Reading side-chain substitutions in a minibinder against an archaeal Mrr domain

A binder at this site has to cover a hydrophobic patch of β-strand while accommodating the charged side chains and exposed backbone of the loops around it. The target is an archaeal type IV restriction endonuclease Mrr domain-containing protein, and the binder is a helical miniprotein of 87 residues. All the structures and changes in binding described here come from computation, not experiment.

Target sequence: MSNYEAGRRLEYRVRDLFRRQGFLVIRAAQSKPIDLVCIRRGRAFLIECKAGRSWLGKDRKRELLGFAEQAGAPVILARRRRRTVELTNLADGQSLDPKNLLSTMPL

Starting binder: DELEAKVKDAREERNNEMPLEEFIKAYKEILKALKFFLKFFEKELKKKEEAGSDDPEEKKNIKEIKKTIKDLREAIKATEKILKEAQ

Predicted structure:
């Protein structure tokens, strides 16, 4: 399985995770500038999925944080775990509970 | 379909759970984000159409961008309706 296929599988898994909790999920064409936009109850999350174990590069992190500021929504980094997905706010490193996505996020 | 369900949910939230001011502020921020993405993809589409590639992969990319634009426009319209009805 290629890294591209693994990344696409993670993206669909994250989409389904958010959809099951009632979010409207928009997948960005070609994963640009980010993979997903998730919206519910007056909150928006921008999702970047990274399937590999490699570190998120400093340039990419800076780009994503700048994008979060422009869009007015937090960027969440989604990484694959065994049976679940790890969700982390890129700006402050705080984890989101994948079973209750609305409970821990700032405005 | 999915967007209509979100409009219905938002209407119920306004009536029962959230102060009007917070409701309006939240959906204005959503609208801002959606419009930012729409502008991004409209620029990408224009760039690719001006390039005029016959490459089948580029034609597929253009189709995907058009779908993303359509989804964004529908979400924007639904959000604007929510805001209009609240204000």
């Amino acid at each position: 399985m290629s890294n591209y296929e693994a990344g696409r599988r993670l993206e669909y898994r994250v989409r389904d995770l958010f959809r099951r909790q009632g979010f409207l999920v928009i997948r960005a064409a070609q994963s640009k500038p980010i993979d997903l936009v998730c919206i519910r109850r007056g909150r928006a999350f921008l999702i970047e999925c990274k399937a590999g174990r490699s570190w998120l590069g400093k340039d990419r992190k800076r780009e994503l944080l700048g994008f979060a500021e422009q869009a007015g929504a937090p960027v969440i980094l989604a990484r694959r775990r065994r049976r679940t997905v790890e969700l982390t706010n890129l700006a402050d490193g705080q984890s989101l509970d994948p079973k209750n996505l609305l409970s821990t996020m700032p405005l | 379909d999915e967007l209509e369900a979100k409009v219905k949910d938002a209407r119920e939230e306004r009536n029962n759970e959230m102060p009007l001011e917070e409701f309006i502020k939240a959906y204005k921020e959503i609208l801002k984000a959606l419009k930012f993405f729409l502008k991004f993809f409209e620029k990408e589409l224009k760039k690719k159409e001006e390039a005029g590639s016959d490459d089948p992969e580029e034609k597929k990319n253009i189709k995907e961008i058009k779908k993303t634009i359509k989804d964004l426009r529908e979400a924007i319209k639904a959000t604007e309706k929510i805001l209009k009805e609240a204000q």

At the start, the binder's helix 2 lays hydrophobic side chains across the target, flanked by helix 1 at target Arg19 and Leu24 and helix 3 along target Ile26 to Gln30. Every substitution is in the binder. Each mutant is made from and compared with the incumbent, the best design so far, and its substitutions carry forward only if it takes that place.

The first mutant changes alanine 75 to arginine and is predicted to bind worse. Ala75, on helix 3, only grazes target Leu24 and Ile26, and with arginine there the complex cannot be modelled reliably. A long, charged side chain probably fits poorly beside these hydrophobic residues. The starting design stays.

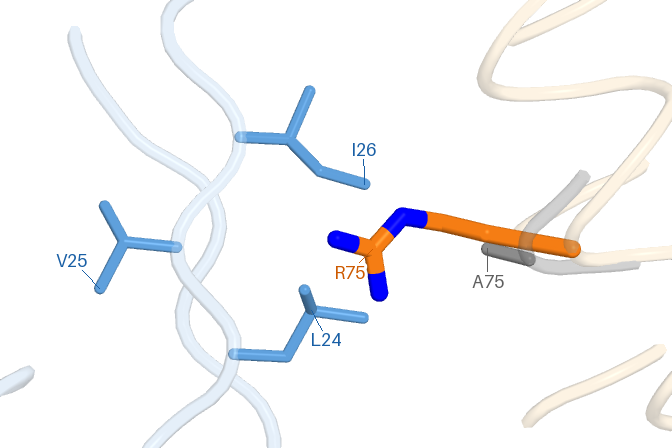
Alanine 75 to arginine, overlaid on the earlier pose, with the old side chain gray, the new one orange, and target Leu24, Val25 and Ile26 blue. In every panel, a dashed line is a polar contact in that particular model; only those that persist from model to model count as bonds in the text.

Changing isoleucine 30 to methionine is computed to be strongly favorable. This helix 2 position keeps its packing against target Ile39 and Gly42 and now reaches Arg43, while binder Tyr27 gains contact with target Arg41. A flexible, unbranched chain may follow this loop more closely than β-branched isoleucine can. The mutant becomes the incumbent.

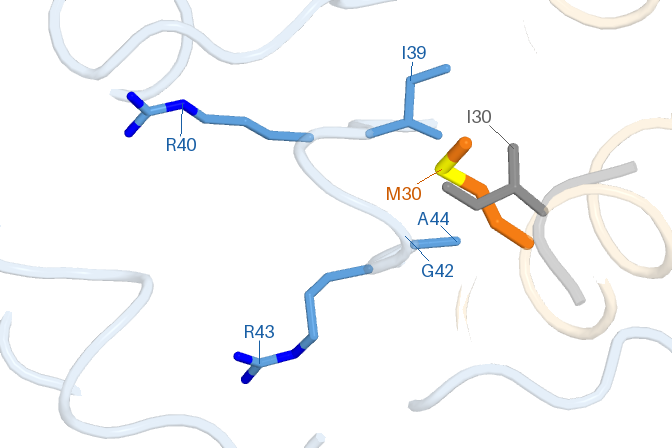
Isoleucine 30 to methionine, with target Ile39, Arg40, Gly42, Arg43 and Ala44.

With alanine 33 to phenylalanine and lysine 48 to asparagine, both on helix 2, the design is predicted to bind far worse. Ala33 rests against target Ala71, and their backbones share a hydrogen bond. Phe33 adds target Val37, Ala44, Leu46 and Ala73 but lacks that bond, and binder Phe37 loses target Ile34. Position 48 brushes target Gln30 either way. The ring may wedge the helix out of place, though neither substitution is tested alone.

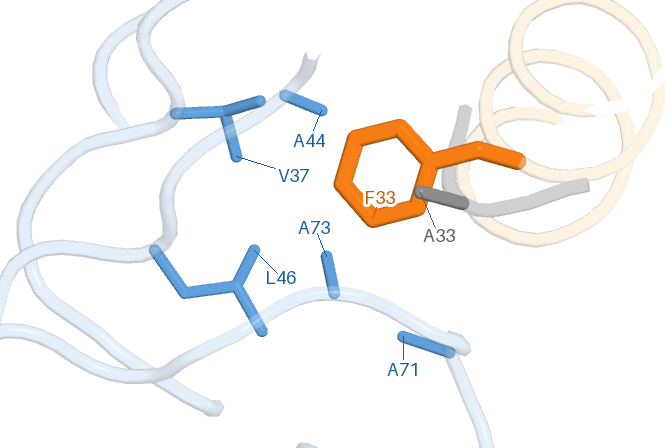
Alanine 33 to phenylalanine, among target Val37, Ala44, Leu46, Ala71 and Ala73.

Glutamate 13 to glutamine is predicted to be beneficial. On helix 1, Glu13 has no lasting partner, whereas Gln13 lies against target Arg41 and hydrogen-bonds to its backbone. Binder Asp9 also comes to rest on that arginine. An amide can donate a hydrogen bond where a carboxylate cannot, which plausibly explains the gain. Gln13 joins Met30 in the incumbent.

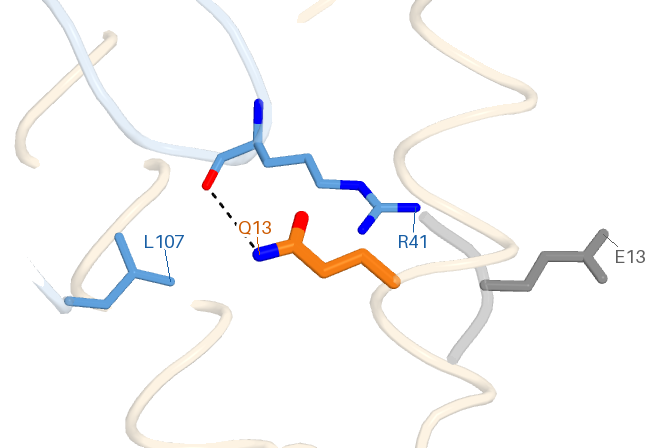
Glutamate 13 to glutamine, with target Arg41 and Leu107.

Combining phenylalanine 36 to leucine with leucine 72 to valine is computed to be strongly unfavorable. On helix 2, Leu36 keeps the ring's partners, target Gln70 and Ala71, and adds Phe67; on helix 3, Val72 still meets target Ile26. Despite some new contacts, binder Ala33 loses its backbone hydrogen bond and binder Phe41 leaves target Ala29 and Lys32, suggesting that helix 2 sits differently. The pair is dropped.

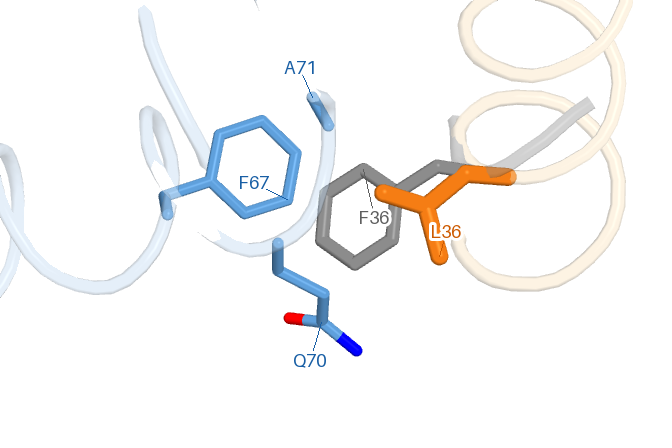
Phenylalanine 36 to leucine, beside target Phe67, Gln70 and Ala71.

A mutant carrying aspartate 9 to lysine is predicted to bind far worse. In the incumbent, Asp9 on helix 1 forms salt bridges with target Arg40 and Arg41. The mutant has no dependable docked structure, but placing a positive charge beside these arginines would be expected to turn attraction into repulsion.

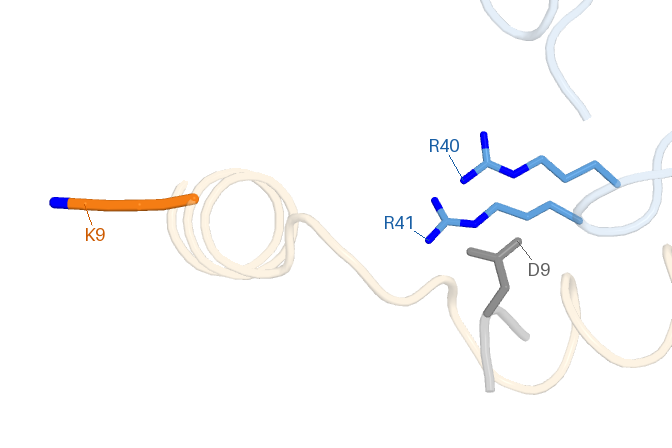
Aspartate 9 to lysine, overlaid on the earlier pose, with target Arg40 and Arg41.

Glutamate 2 to leucine is predicted to be neutral. Glu2, at the beginning of helix 1, pairs with target Arg19 and touches Leu24, while leucine finds no stable contact. A salt bridge at a helix end may add little because water competes well for both charges. The incumbent keeps Glu2.

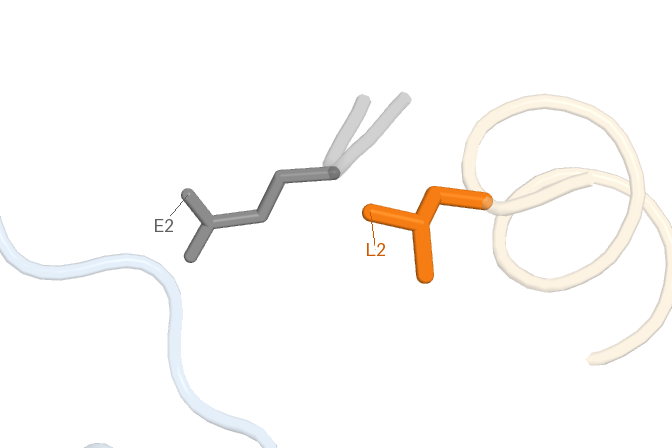
Glutamate 2 to leucine, with the old binder overlaid on the new pose and no target residue near enough to draw.

Changing phenylalanine 36 to aspartate is predicted to be highly deleterious. The ring normally covers target Gln70 and Ala71, and the mutant cannot be placed on the target with confidence. Aspartate offers little nonpolar surface and is costly to remove from water, so it probably makes a poor cover for this target helix.

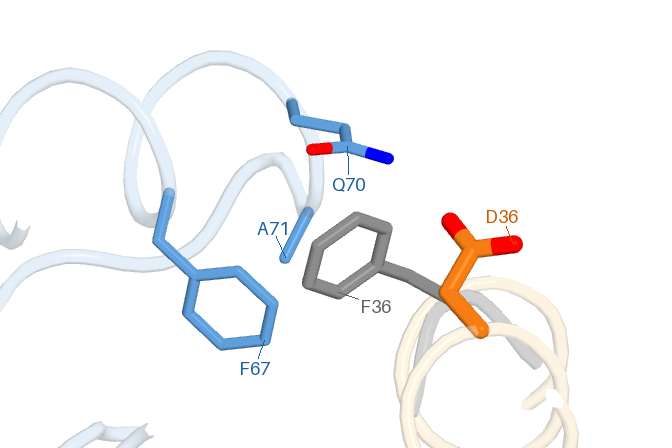
Phenylalanine 36 to aspartate, with target Phe67, Gln70 and Ala71.

Together, leucine 3 to methionine and aspartate 9 to isoleucine are computed to be very unfavorable. On helix 1, Met3 touches target Leu24 as leucine does, but Ile9 gives up the salt bridges to target Arg40 and Arg41, and binder Lys6 slips off target Leu24. Lost charge pairing is the likelier cause, in line with the lysine mutant at position 9, although Met3 may contribute.

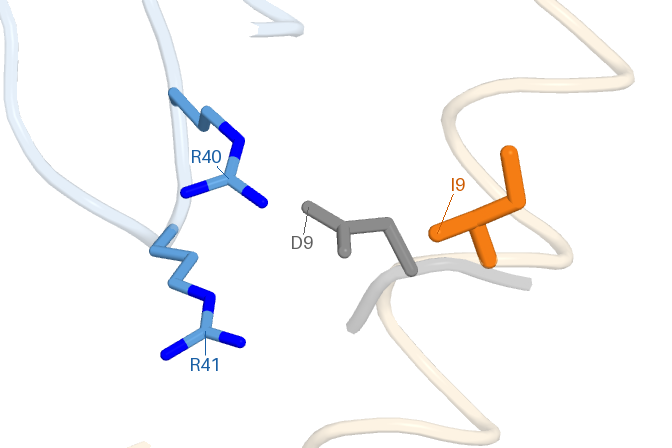
Aspartate 9 to isoleucine, near target Arg40 and Arg41.

The next mutant pairs aspartate 9 to glutamate with methionine 30 to alanine and is predicted to bind much worse. Glu9 preserves the salt bridges to target Arg40 and Arg41, and binder Glu17 also pairs with the latter. Ala30, however, retains target Gly42 while losing Ile39 and Arg43. A gap over Ile39 is a reasonable explanation, but a cost from the longer acid cannot be excluded.

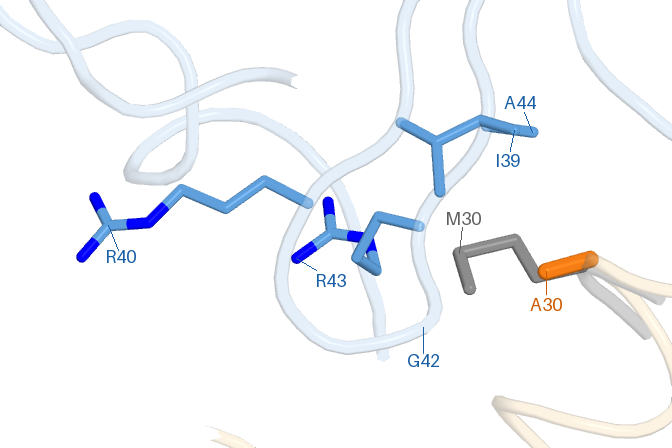
Methionine 30 to alanine, with target Ile39, Arg40, Gly42, Arg43 and Ala44.

Phenylalanine 40 to leucine is predicted to be strongly deleterious. Phe40, on helix 2, lies over target Lys32 and Pro33, while Leu40 contacts Pro33 and Phe67. The effects spread: binder Ala33 loses its backbone hydrogen bond, and binder Lys6 and Asp9 lose packing on target Leu24 and Arg41, respectively. New contacts, including binder Glu44 with target Lys32, apparently do not make up for the disturbance.

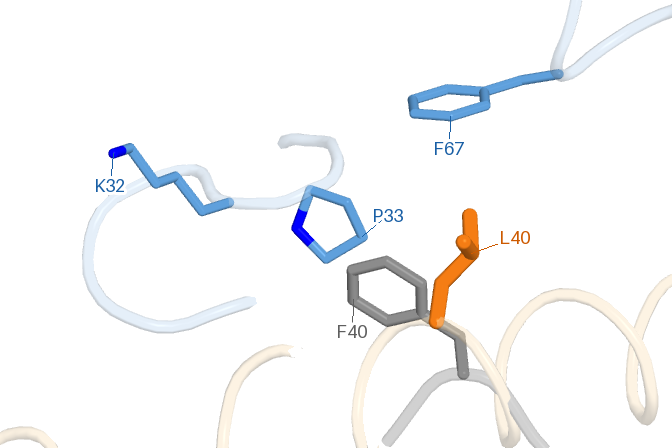
Phenylalanine 40 to leucine, with target Lys32, Pro33 and Phe67.

With methionine 30 to glutamine, the design is predicted to bind about as well as before. Gln30 still covers target Ile39 and Gly42, trading the Arg43 contact for a hydrogen bond to the Gly42 backbone. Glutamine resembles methionine in length and flexibility, so reach may matter more here than a wholly nonpolar side chain. Met30 stays.

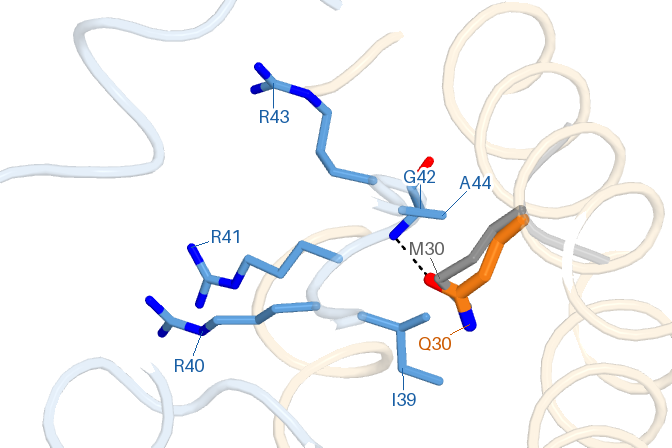
Methionine 30 to glutamine, alongside target Ile39 through Ala44.

Glutamate 64 to glycine is computed to make no appreciable difference. Glu64, on helix 3, only skims target Ala29 and Gln30, and glycine remains marginally in touch with Ala29. Binder Phe36 gains target Phe67 as binder Phe41 loses target Ala29. This peripheral side chain seems to contribute little, and the incumbent is unchanged.

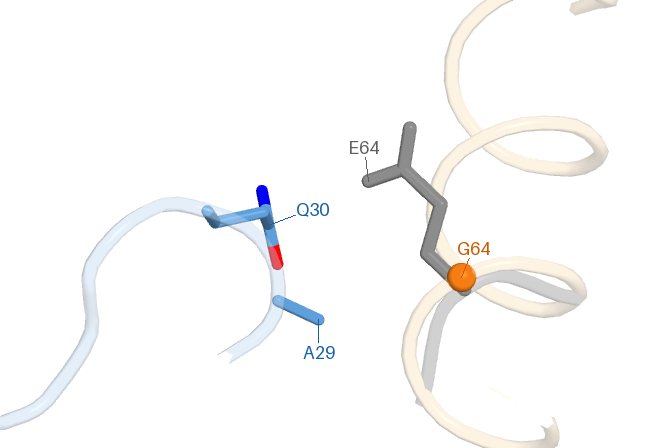
Glutamate 64 to glycine, near target Ala29 and Gln30.

Changing phenylalanine 40 to isoleucine is predicted to be neutral. Ile40 holds target Pro33 and loses Lys32. Leucine loses Lys32 too, so that contact cannot explain the gap between these isomers. One difference is that the isoleucine mutant keeps the backbone bond from binder Ala33 to target Ala71, though the local contacts do not reveal why. The incumbent stands.

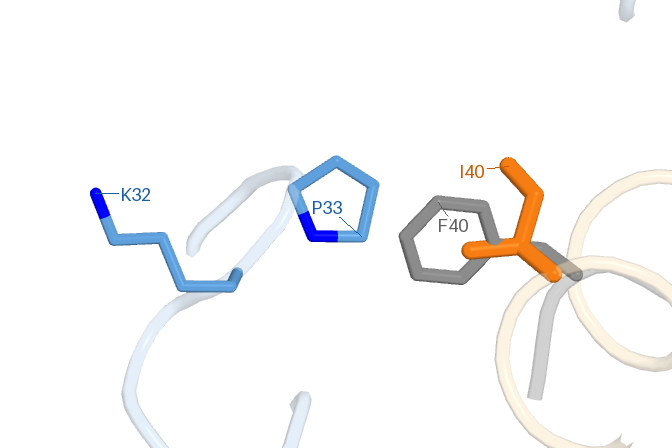
Phenylalanine 40 to isoleucine, with target Lys32 and Pro33.

A mutant with phenylalanine 36 to threonine and phenylalanine 41 to leucine is predicted to bind far worse. In the incumbent, Phe36 covers target Gln70 and Ala71, and Phe41 nestles against the target loop at Ala28, Ala29, Lys32 and Pro33. No trustworthy complex emerges for the mutant. Shrinking both helix 2 rings probably removes too much packing, but their shares are unknown.

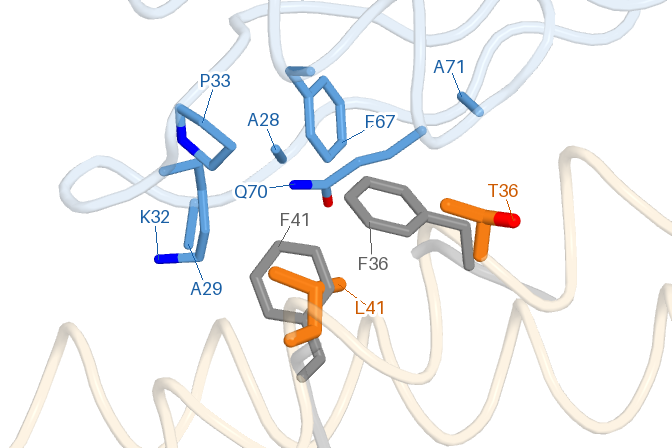
Phenylalanine 36 to threonine and phenylalanine 41 to leucine, with target Ala28, Ala29, Lys32, Pro33, Phe67, Gln70 and Ala71.

On its own, leucine 72 to valine is predicted to be neutral. Either side chain meets target Ile26, although binder Phe41 loses target Ala29 in the mutant. This helps to interpret the earlier pairing with phenylalanine 36 to leucine: its large predicted penalty most likely comes from Leu36, alone or in combination with Val72. Leu72 is retained.

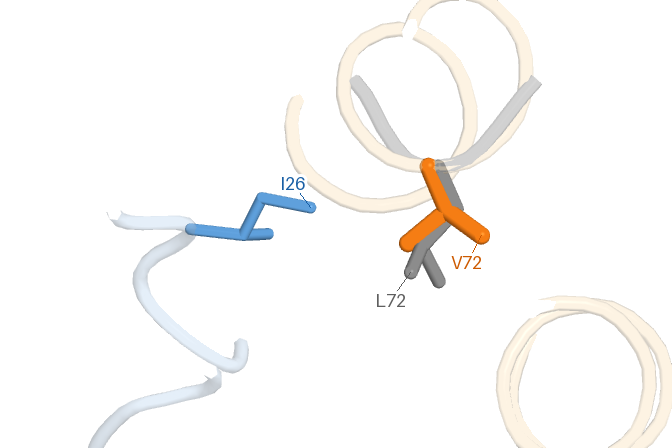
Leucine 72 to valine, beside target Ile26.

Phenylalanine 36 to glutamine together with phenylalanine 37 to isoleucine is computed to be highly unfavorable. Gln36 keeps only target Ala71. Next to it on helix 2, Phe37 spans target Pro33, Ile34, Val37 and Leu46, whereas Ile37 gives up Pro33 and Ile34 and picks up Phe67. Binder Ala33 also loses both its packing and its hydrogen bond with target Ala71. The rings may help seat the helix, though this mutant cannot separate their roles.

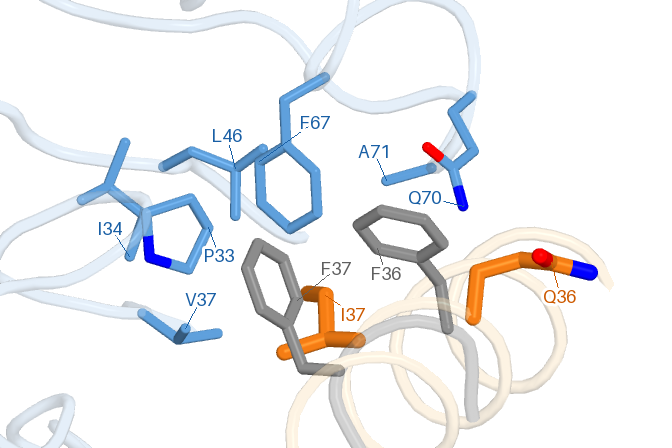
Phenylalanine 36 to glutamine and phenylalanine 37 to isoleucine, with target Pro33, Ile34, Val37, Leu46, Phe67, Gln70 and Ala71.

Introducing leucine 34 to lysine and alanine 75 to lysine is predicted to be severely deleterious. Leu34 on helix 2 rests on target Ile39, and Ala75 lies just within reach of target Leu24, Ile26 and Ile39. The mutant's placement is too uncertain to read contacts from. Both lysines would bring charge to the hydrophobic strands, and either could be responsible.

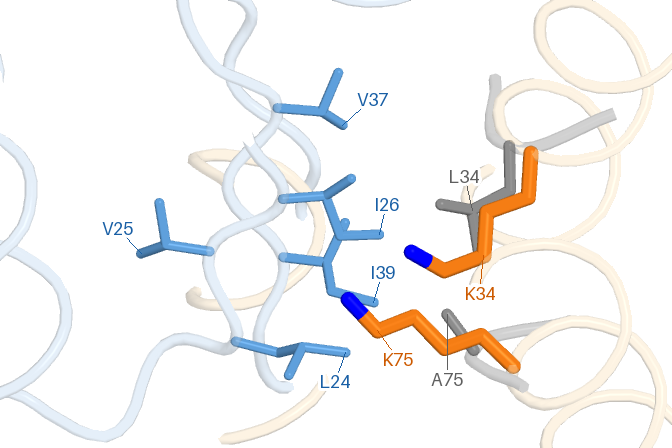
Leucine 34 to lysine and alanine 75 to lysine, overlaid on the earlier pose, with target Leu24, Val25, Ile26, Val37 and Ile39.

With lysine 6 to phenylalanine and phenylalanine 40 to tyrosine, the design is predicted to bind better. Lys6, on helix 1, hydrogen-bonds to the backbone of target Gly22 and touches Phe23 and Leu24; Phe6 instead bridges target Leu24 and Ile39. Tyr40 keeps a ring over target Lys32 and Pro33. Binder Phe36 gains target Phe67, and binder Glu2 leaves target Leu24. Fuller coverage of the hydrophobic strands may explain the gain, but neither substitution is isolated. Both enter the incumbent.

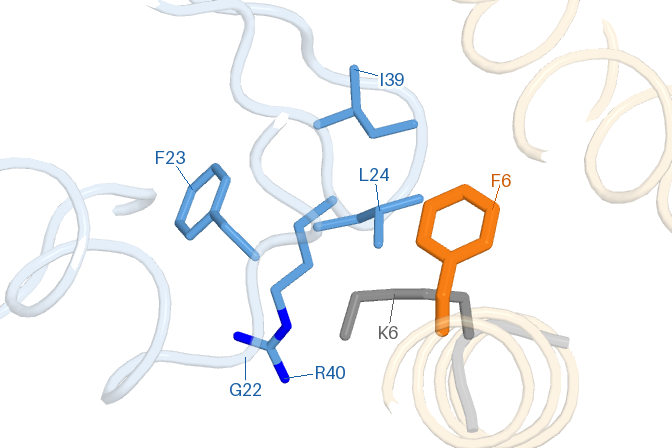
Lysine 6 to phenylalanine, with target Gly22, Phe23, Leu24, Ile39 and Arg40.

This incumbent is the best design overall. It differs from the start by Phe6, Gln13, Met30 and Tyr40, is predicted to bind far better, and has a confidently modelled interface.

Final binder: DELEAFVKDAREQRNNEMPLEEFIKAYKEMLKALKFFLKYFEKELKKKEEAGSDDPEEKKNIKEIKKTIKDLREAIKATEKILKEAQ

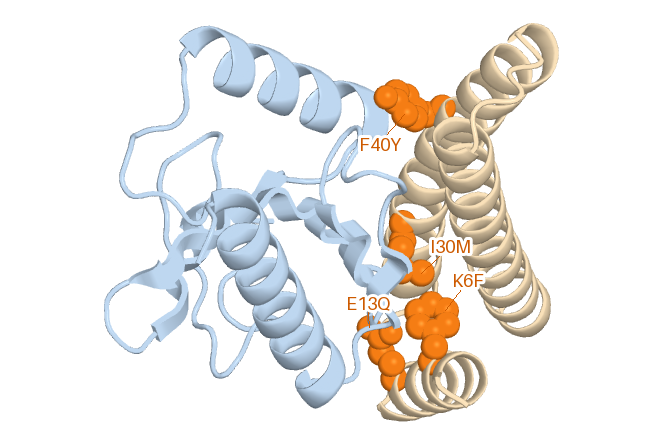
The whole final complex, with the target pale blue, the binder pale orange and the side chains that differ from the start as orange spheres.

Against this target, the predictions favor a binder whose helix 2 carries a hydrophobic, largely aromatic face. Binder Leu34 and Phe37 cover the strands, Phe36 meets the target helix around Gln70 and Ala71, and positions 40 and 41 cover the loop at target Pro33. Every mutant lacking Phe36 is predicted to bind far worse. Position 40 accepts phenylalanine, isoleucine or, alongside Phe6, tyrosine, but not leucine. A small residue appears to suit position 33, whose backbone bond to target Ala71 is missing in several of the poorest mutants.

At the target's arginine-rich loop, the predictions favor an acid at binder position 9, an amide at 13, and a long, flexible side chain such as methionine or glutamine at 30. Phenylalanine at 6 extends the cover over target Leu24 and Ile39 and is favored in company with Tyr40. Binder positions 2, 64 and 72 tolerate the substitutions tried. The changes to avoid are positive charge facing target Arg40 and Arg41, charged side chains against the hydrophobic surface, and added bulk that gains contacts at the expense of how helix 2 sits.